# Nanobody substitutions at the PtxR interface

The target was the lambda repressor-like protein PtxR from Gammaproteobacteria.

Target sequence: MSQNIFELFTDDPVEFNMKHLKAQLFMVLITLIRQKGWNQATAAHELSITKPRMSNLFKGYLDKFSIDALLHMLVRIGYKVDADFDPENKALPLVINLKKAML

Starting nanobody, numbered sequentially along the chain: QVQLQESGGGLVQAGGSLRLSCAASGRNFIPFFAGWFRQAPGKEREFVAAIYWFDGRTYDADSVKGRFAISRDNAKNTVYLQMNSLKPEDTAVYYCAAQVLLISEDSLTYRSYWGQGTQVTVSS

Modelled complex:
Amino acid sequence: MSQNIFELFTDDPVEFNMKHLKAQLFMVLITLIRQKGWNQATAAHELSITKPRMSNLFKGYLDKFSIDALLHMLVRIGYKVDADFDPENKALPLVINLKKAML
Amino acid sequence: QVQLQESGGGLVQAGGSLRLSCAASGRNFIPFFAGWFRQAPGKEREFVAAIYWFDGRTYDADSVKGRFAISRDNAKNTVYLQMNSLKPEDTAVYYCAAQVLLISEDSLTYRSYWGQGTQVTVSS
């Protein structure tokens, strides 16, 4: 059970990969905010977004955020996300890498 | 860490309905998938239903399609399984499961959390 126990369900790899990319950026951002030790008010101030918007982030309301917005916040927190796209890899055409920008 | 606790199991007549609940405890519960599996005595655990947390899209095993419906309440960190038109072959221990993505310097790793199970018994 070290793999995705739900992996067998995708029937639209383009739609799923784009949706899942947003979810992964979401989870990375939340993880990094937690590692900073910030409460939601501090995180909102540091990321220059409103407190209600930060609350939506922590609730996982993915439809309230664009990929652009998530990437902007990741850069502001001091991290860089790189994408490797290989259209010949049918199973994994897009790989997202997290790199330290300020460490 | 996430702890999952199922409830709502019990004894029901064939054709009846039950609603299972799975409450997640722990800070910052945001899975990618949450769902239900079941295991009848002497059989392997089998998939029942799942929900992708971020968009609410659901997936059902063929054996329960049209009869069971999975849903979630993000505010309560709770996953539900509405079971209608129950049959004796639905008798099993039902387990809640959730999948979380763990992020490290060099990998993305899925991790599964499981509840302890709740018994559903469907009498003929």

All structures and binding outcomes described here were computed, not measured.

## The CDR loops and the target's helices

Step 1 made three substitutions in the nanobody, G35→S, Y52→W and Q99→R, and the variant ranked worse than the starting design. In CDR2, Y52 had lain against target F16, K19, H20 and A23 and hydrogen-bonded to H20. In CDR3, Q99 had hydrogen-bonded to target N4, while G35 of CDR1 had just reached target F6. Each replacement was larger and may have crowded the interface, but the variant could not be placed reliably on the target.

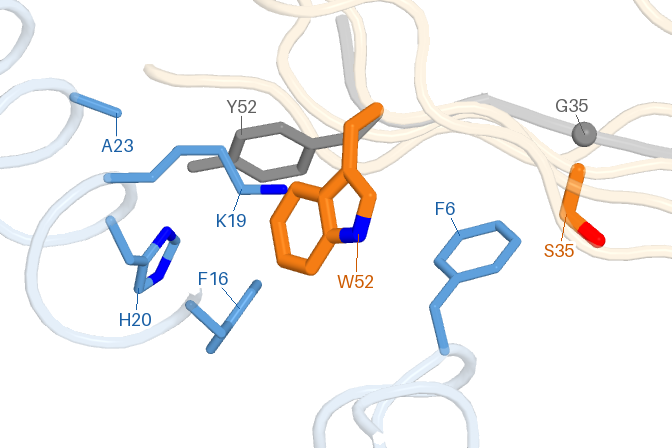
Y52→W and G35→S are overlaid on the earlier pose, with old side chains in gray, new ones in orange and target F6, F16, K19, H20 and A23 in blue. Each close-up shows one of several predicted models, with close polar atoms joined by dashes; the text follows the consensus of the predictions, so the two can differ.

In step 2, I30→V and Q99→E reduced predicted binding. Binder I30 had touched target M27, and Q99 had rested against target N4 and F6. Glutamate adds a charge and cannot donate a hydrogen bond as glutamine does, a plausible cost beside an aromatic ring. No dependable structure was available to check this.

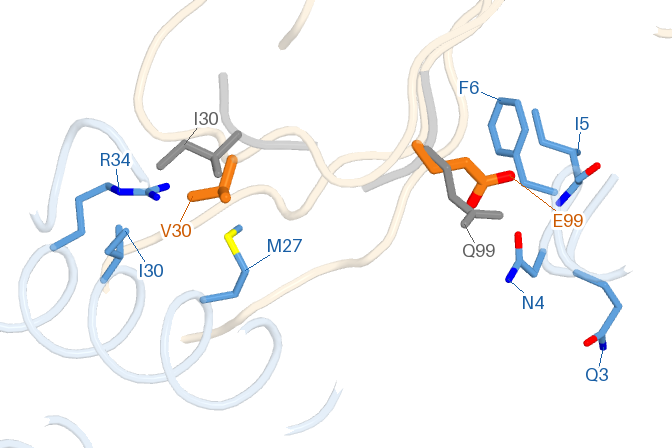
Q99→E and I30→V are superimposed on the earlier pose near target Q3, N4, I5, F6 and M27.

Step 3, with N28→V and Y52→M, scored below the starting design. Binder N28 had contacted target R34. Methionine at binder position 52 offered neither tyrosine's ring nor its hydroxyl for the site around target H20. The binding geometry was uncertain, and the starting design was retained.

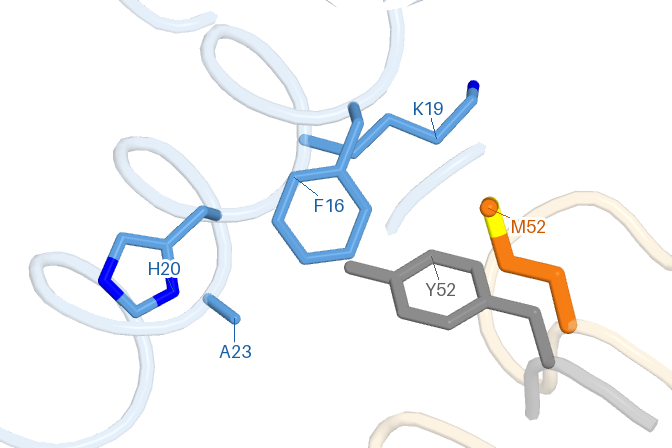
Y52→M is shown with target F16, K19, H20 and A23.

Step 4 combined F33→L, F54→Y and R57→Y, and predicted binding was greatly improved. Binder R57 had formed a salt bridge with target E15, but had also held its positive charge close to target K19. Tyrosine gave up the salt bridge and lay against K19, which suggested that relieving repulsion outweighed the loss. The smaller L33 kept target F6 but no longer reached F16, and Y54 kept target A23, F26, G60 and L62 but lost M27.

Elsewhere, binder Q99 moved its hydrogen bond from target N4 to H20, and binder I30 and A97 gained contacts with target T31 and I5, respectively. No substitution could be credited alone, and all three were carried forward in the best design so far.

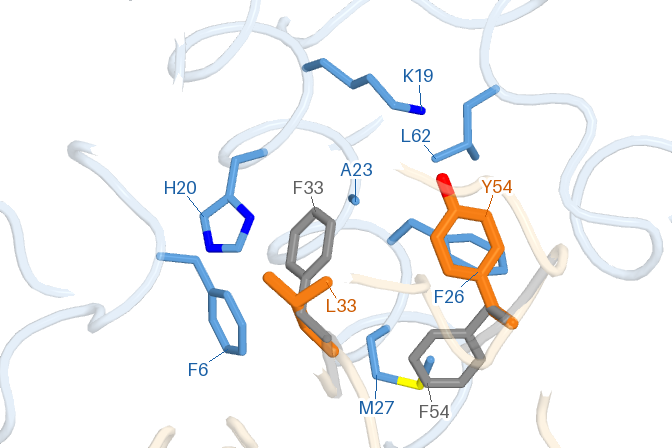
F54→Y and F33→L appear near target F6, A23, F26, M27 and L62, with the old binder laid onto the new pose.

Step 5 introduced F32→L and the reversion Y54→F, giving a better predicted binder. Without its hydroxyl, F54 regained target M27, as might suit a largely nonpolar patch. L32 kept target A23, Q24 and M27 but gave up H20, while neighboring L33 now reached target F16 and H20. A smaller residue at position 32 may have let CDR1 settle differently, although the two effects were not separated. This variant became the best design so far.

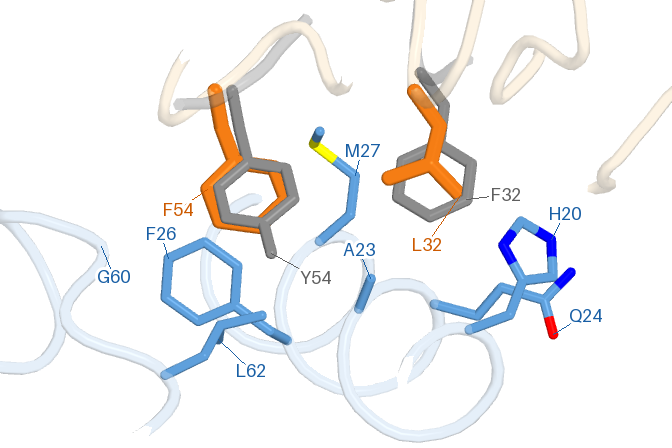
Y54→F and F32→L are shown among target H20, A23, Q24, F26, M27 and L62.

## Contacts around target F16, K19 and M27

In step 6, I30→P, Y59→F and S112→D produced a variant that ranked far worse than the best design so far. P30 only grazed target M27, where isoleucine had made firm contact. D112 stayed against target I5 but lost serine's hydrogen bond to the backbone of target Q3. F59 retained target F9 and F16 and added T10. The local losses thus pointed toward positions 30 and 112, and proline may also have constrained CDR1.

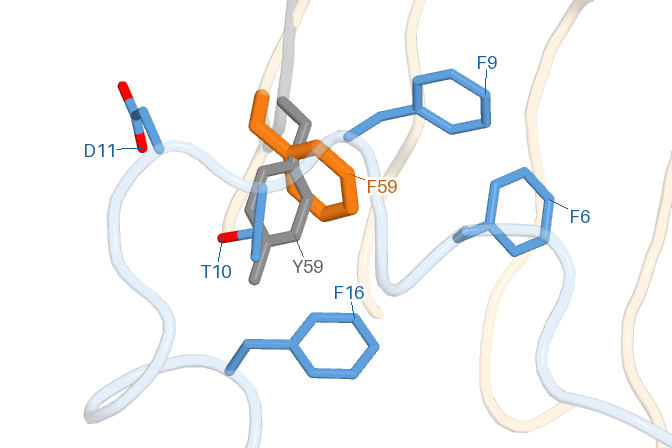
Y59→F appears beside target F9, T10 and F16, with the old binder superimposed on the new pose.

Step 7 paired G35→S with Y52→P, and predicted binding was sharply reduced. Binder Y52 had contacted target K19, H20 and A23, and G35 had lain at the edge of target F6. Proline could not reproduce tyrosine's reach or its hydrogen bond to H20, and might have distorted CDR2. The prediction did not settle on a trustworthy complex.

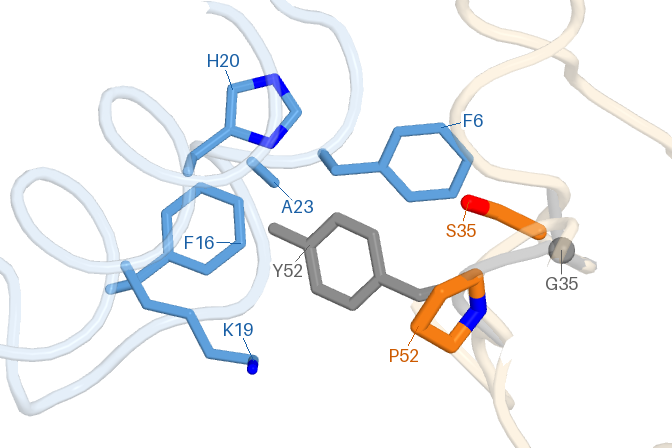
Y52→P and G35→S are overlaid on the earlier pose beside target F6, F16, K19, H20 and A23.

Step 8, carrying Y57→F and L101→G, scored far below the best design so far. F57 met target K19 much as tyrosine had. Binder L101, however, had covered target M27, V28 and T31, and glycine left only a marginal contact with M27. Binder Q99 also lost a hydrogen bond to target Q24. Removal of the leucine's nonpolar surface seemed the likelier cause.

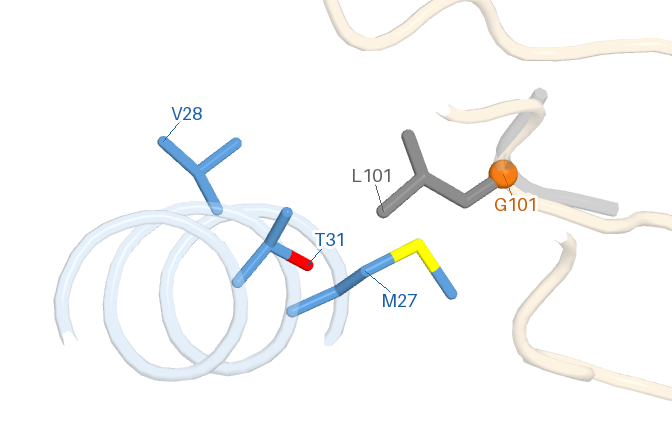
L101→G is shown opposite target M27, V28 and T31.

The substitutions of step 9, L33→W, D55→S and L108→S, made a much poorer predicted binder. Binder L33 had fitted among target F6, F16 and H20, where tryptophan may have been too bulky. Serine at 108 removed a hydrophobic side chain from target T31 and L32, whereas D55 had only skirted target K19 and G60. The new contacts could not be assigned with confidence.

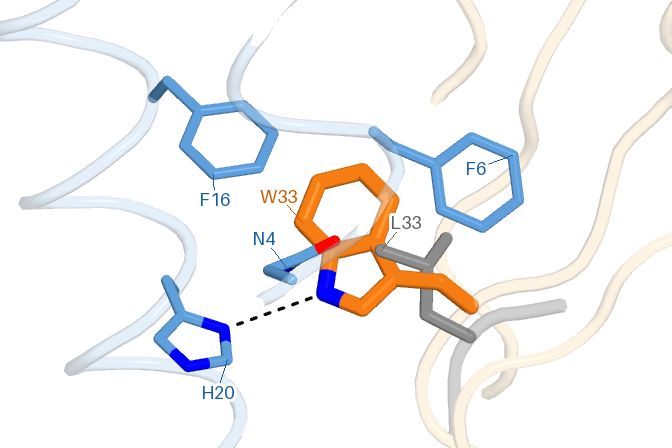
L33→W is drawn with target N4, F6, F16 and H20.

Step 10 tested I30→Y, Y57→S and A97→L, and the variant was predicted to bind far worse. Y30 still met target M27, and S57 replaced the ring's contact with target K19 by a hydrogen bond. Despite its size, L97 made less contact with target I5 than alanine had. Binder L33 also lost target F16 and H20, and binder Q99 lost its hydrogen bond to H20. The new polar contact apparently did not make up for this loosening.

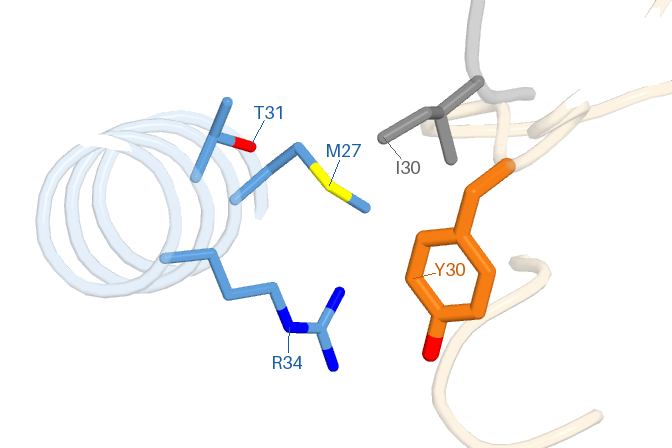
I30→Y is shown near target M27, T31 and R34.

In step 11, the reversion L33→F together with S104→E ranked far worse. Binder S104 had lain at the fringe of the interface near target Q35, and L33 among target F6, F16 and H20. As with tryptophan, an aromatic ring at 33 may have fitted that space less well. However, no reliable complex emerged, and an effect of the added charge could not be excluded.

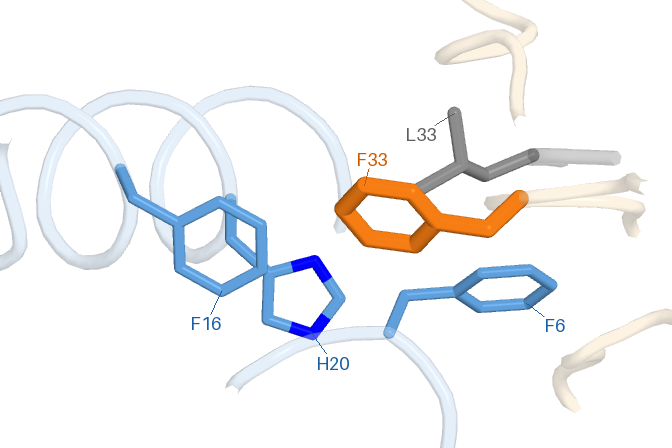
L33→F appears with target F6, F16 and H20.

## The helical face from target H20 to L32

Step 12 brought together Y52→H, F54→V and L108→I, which greatly reduced predicted binding. H52 kept target K19 but lost H20 and A23, including the hydrogen bond. V54 also fell short of target A23, and I108 contacted target V28 in place of T31 and L32. Shrinking both CDR2 aromatics probably left this helix less well covered, although the CDR3 change may have contributed.

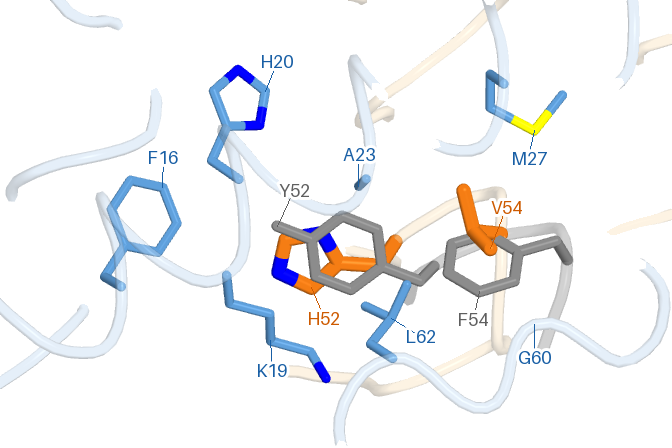
F54→V and Y52→H are shown with target K19, H20, A23, M27, G60 and L62.

With D55→S and Q99→H, step 13 scored far below the best design so far. Binder Q99 had hydrogen-bonded to target H20, Q24 and the backbone of Q3. Histidine made none of these bonds and leaned against target N4 and F6 instead. Position 55 remained peripheral, so the lost polar network was the more likely explanation. Glutamine's flexible, neutral amide may likewise have been what arginine and glutamate lacked in steps 1 and 2.

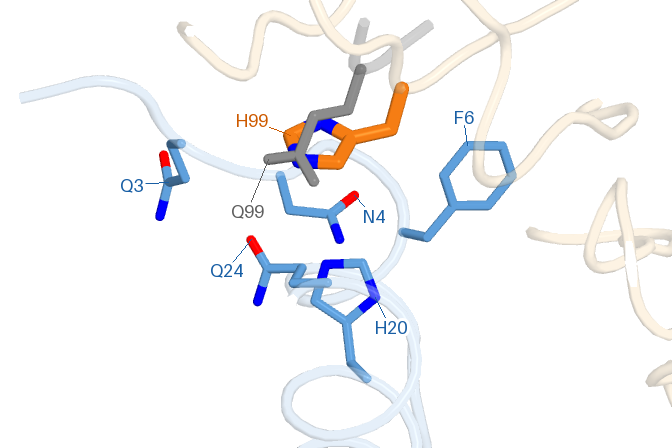
Q99→H is drawn among target Q3, N4, F6, H20 and Q24.

Step 14 made the substitutions L32→V and L33→I and yielded a poorer predicted binder. V32 retained target M27 but lost A23 and Q24, while I33 retained target F6 and H20 but lost F16. Both replacements were hydrophobic but branched closer to the backbone than leucine, suggesting that shape and reach mattered here.

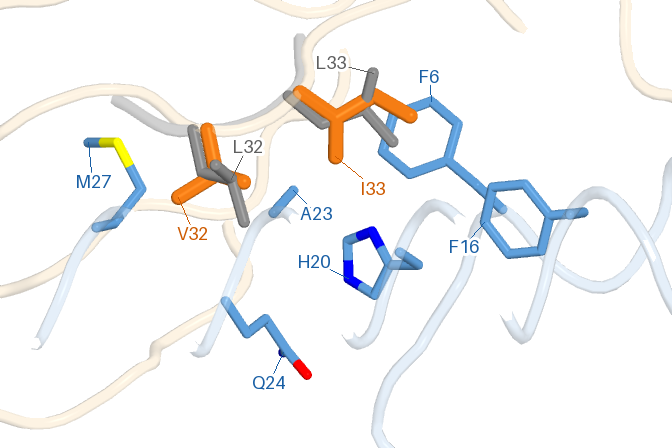
L33→I and L32→V appear beside target F6, F16, H20, A23, Q24 and M27.

In step 15, the variant with L32→G and L101→Y was predicted to bind much worse. Glycine removed the side chain that had met target A23, Q24 and M27, and tyrosine put a large ring where leucine had met target M27, V28 and T31. A gap, crowding or both could have been responsible, but the variant's position on the target was too uncertain to tell.

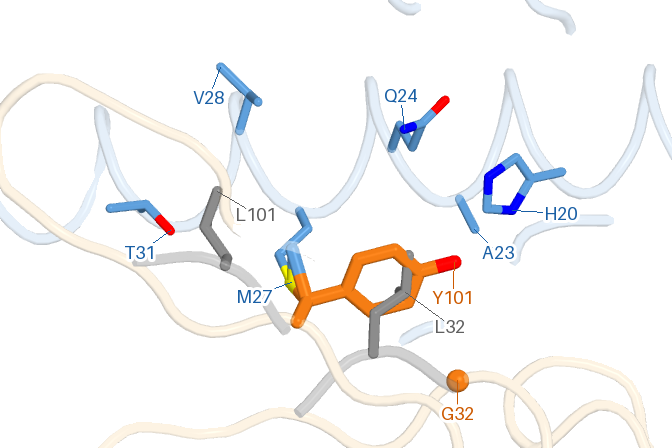
L101→Y and L32→G are shown with target A23, Q24, M27, V28 and T31.

Step 16 combined I30→L, L101→V and S104→A, and it ranked far worse. L30 still contacted target M27, and A104 remained marginal at target Q35. The clearest change was at V101, which reached target M27 but no longer V28 or T31. Binder Q99 again lost its hydrogen bond to target Q24. Together with the glycine and tyrosine variants, this suggested that leucine was about the size that position 101 required.

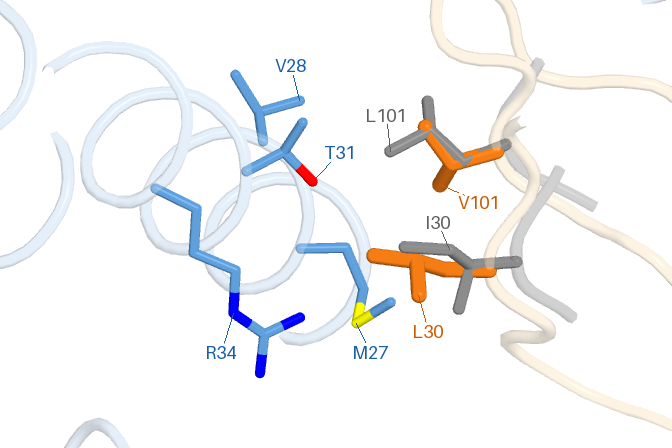
L101→V and I30→L are drawn near target M27, V28, T31 and R34.

Step 17 introduced I30→V and Y110→F, leaving predicted binding essentially unchanged. V30 preserved the contact with target M27. F110 lost tyrosine's hydrogen bond to the backbone of target Q24, but stayed against target Q24 and V28 and added M27, while binder Y59 gained a hydrogen bond to target E15. These gains may have offset the loss. Neither substitution was carried forward.

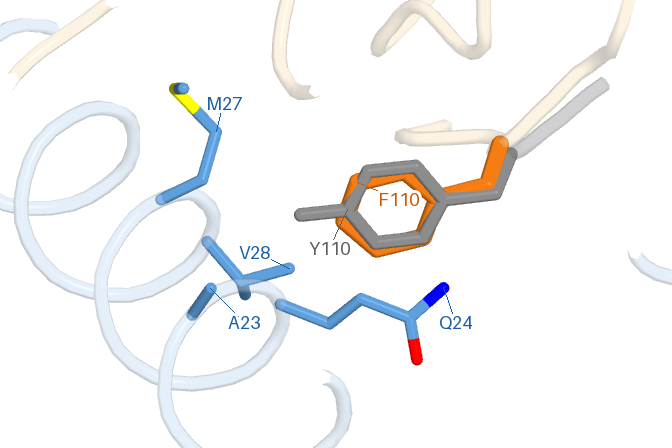
Y110→F is shown beside target A23, Q24, M27 and V28.

## The interface as a whole

The best design overall came from step 5 and differed from the start by F32→L, F33→L and R57→Y. It was predicted to bind far better than the starting nanobody, with moderate confidence in the modelled interface.

Final sequence: QVQLQESGGGLVQAGGSLRLSCAASGRNFIPLLAGWFRQAPGKEREFVAAIYWFDGYTYDADSVKGRFAISRDNAKNTVYLQMNSLKPEDTAVYYCAAQVLLISEDSLTYRSYWGQGTQVTVSS

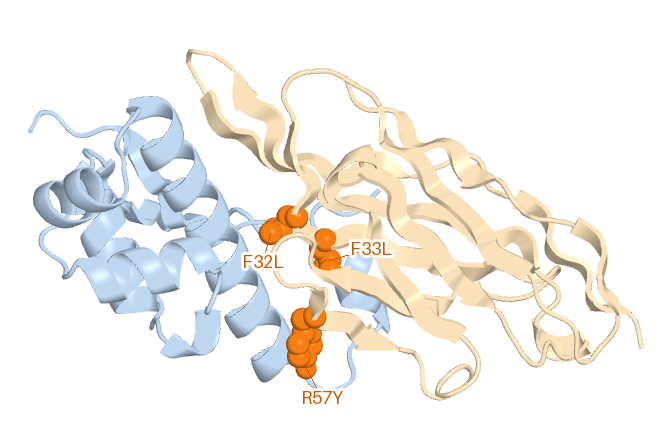
The final complex is shown with the target in pale blue, the binder in pale orange and the side chains that differ from the start as orange spheres.

The predictions favored a binder that covered the target's nonpolar helical surface with closely fitting side chains, although every step changed several residues, so individual preferences remain inferences. Leucine suited binder positions 32 and 33, facing target F6, F16 and the stretch from H20 to M27, and positions 101 and 108, facing target M27 to L32. In CDR2, the favored residues were aromatic: Y52 at target H20, F54 on the patch around target F26 and L62, and an uncharged Y57 beside target K19. Binder Q99 supplied a neutral amide for hydrogen bonds to target Q3, H20 and Q24, supported by binder S112 at the Q3 backbone.

Valine at binder position 30 and phenylalanine at 110 were tolerated together. The predictions disfavored designs that replaced Y52 or Q99, shortened or enlarged the interface leucines, or kept a positive charge next to target K19.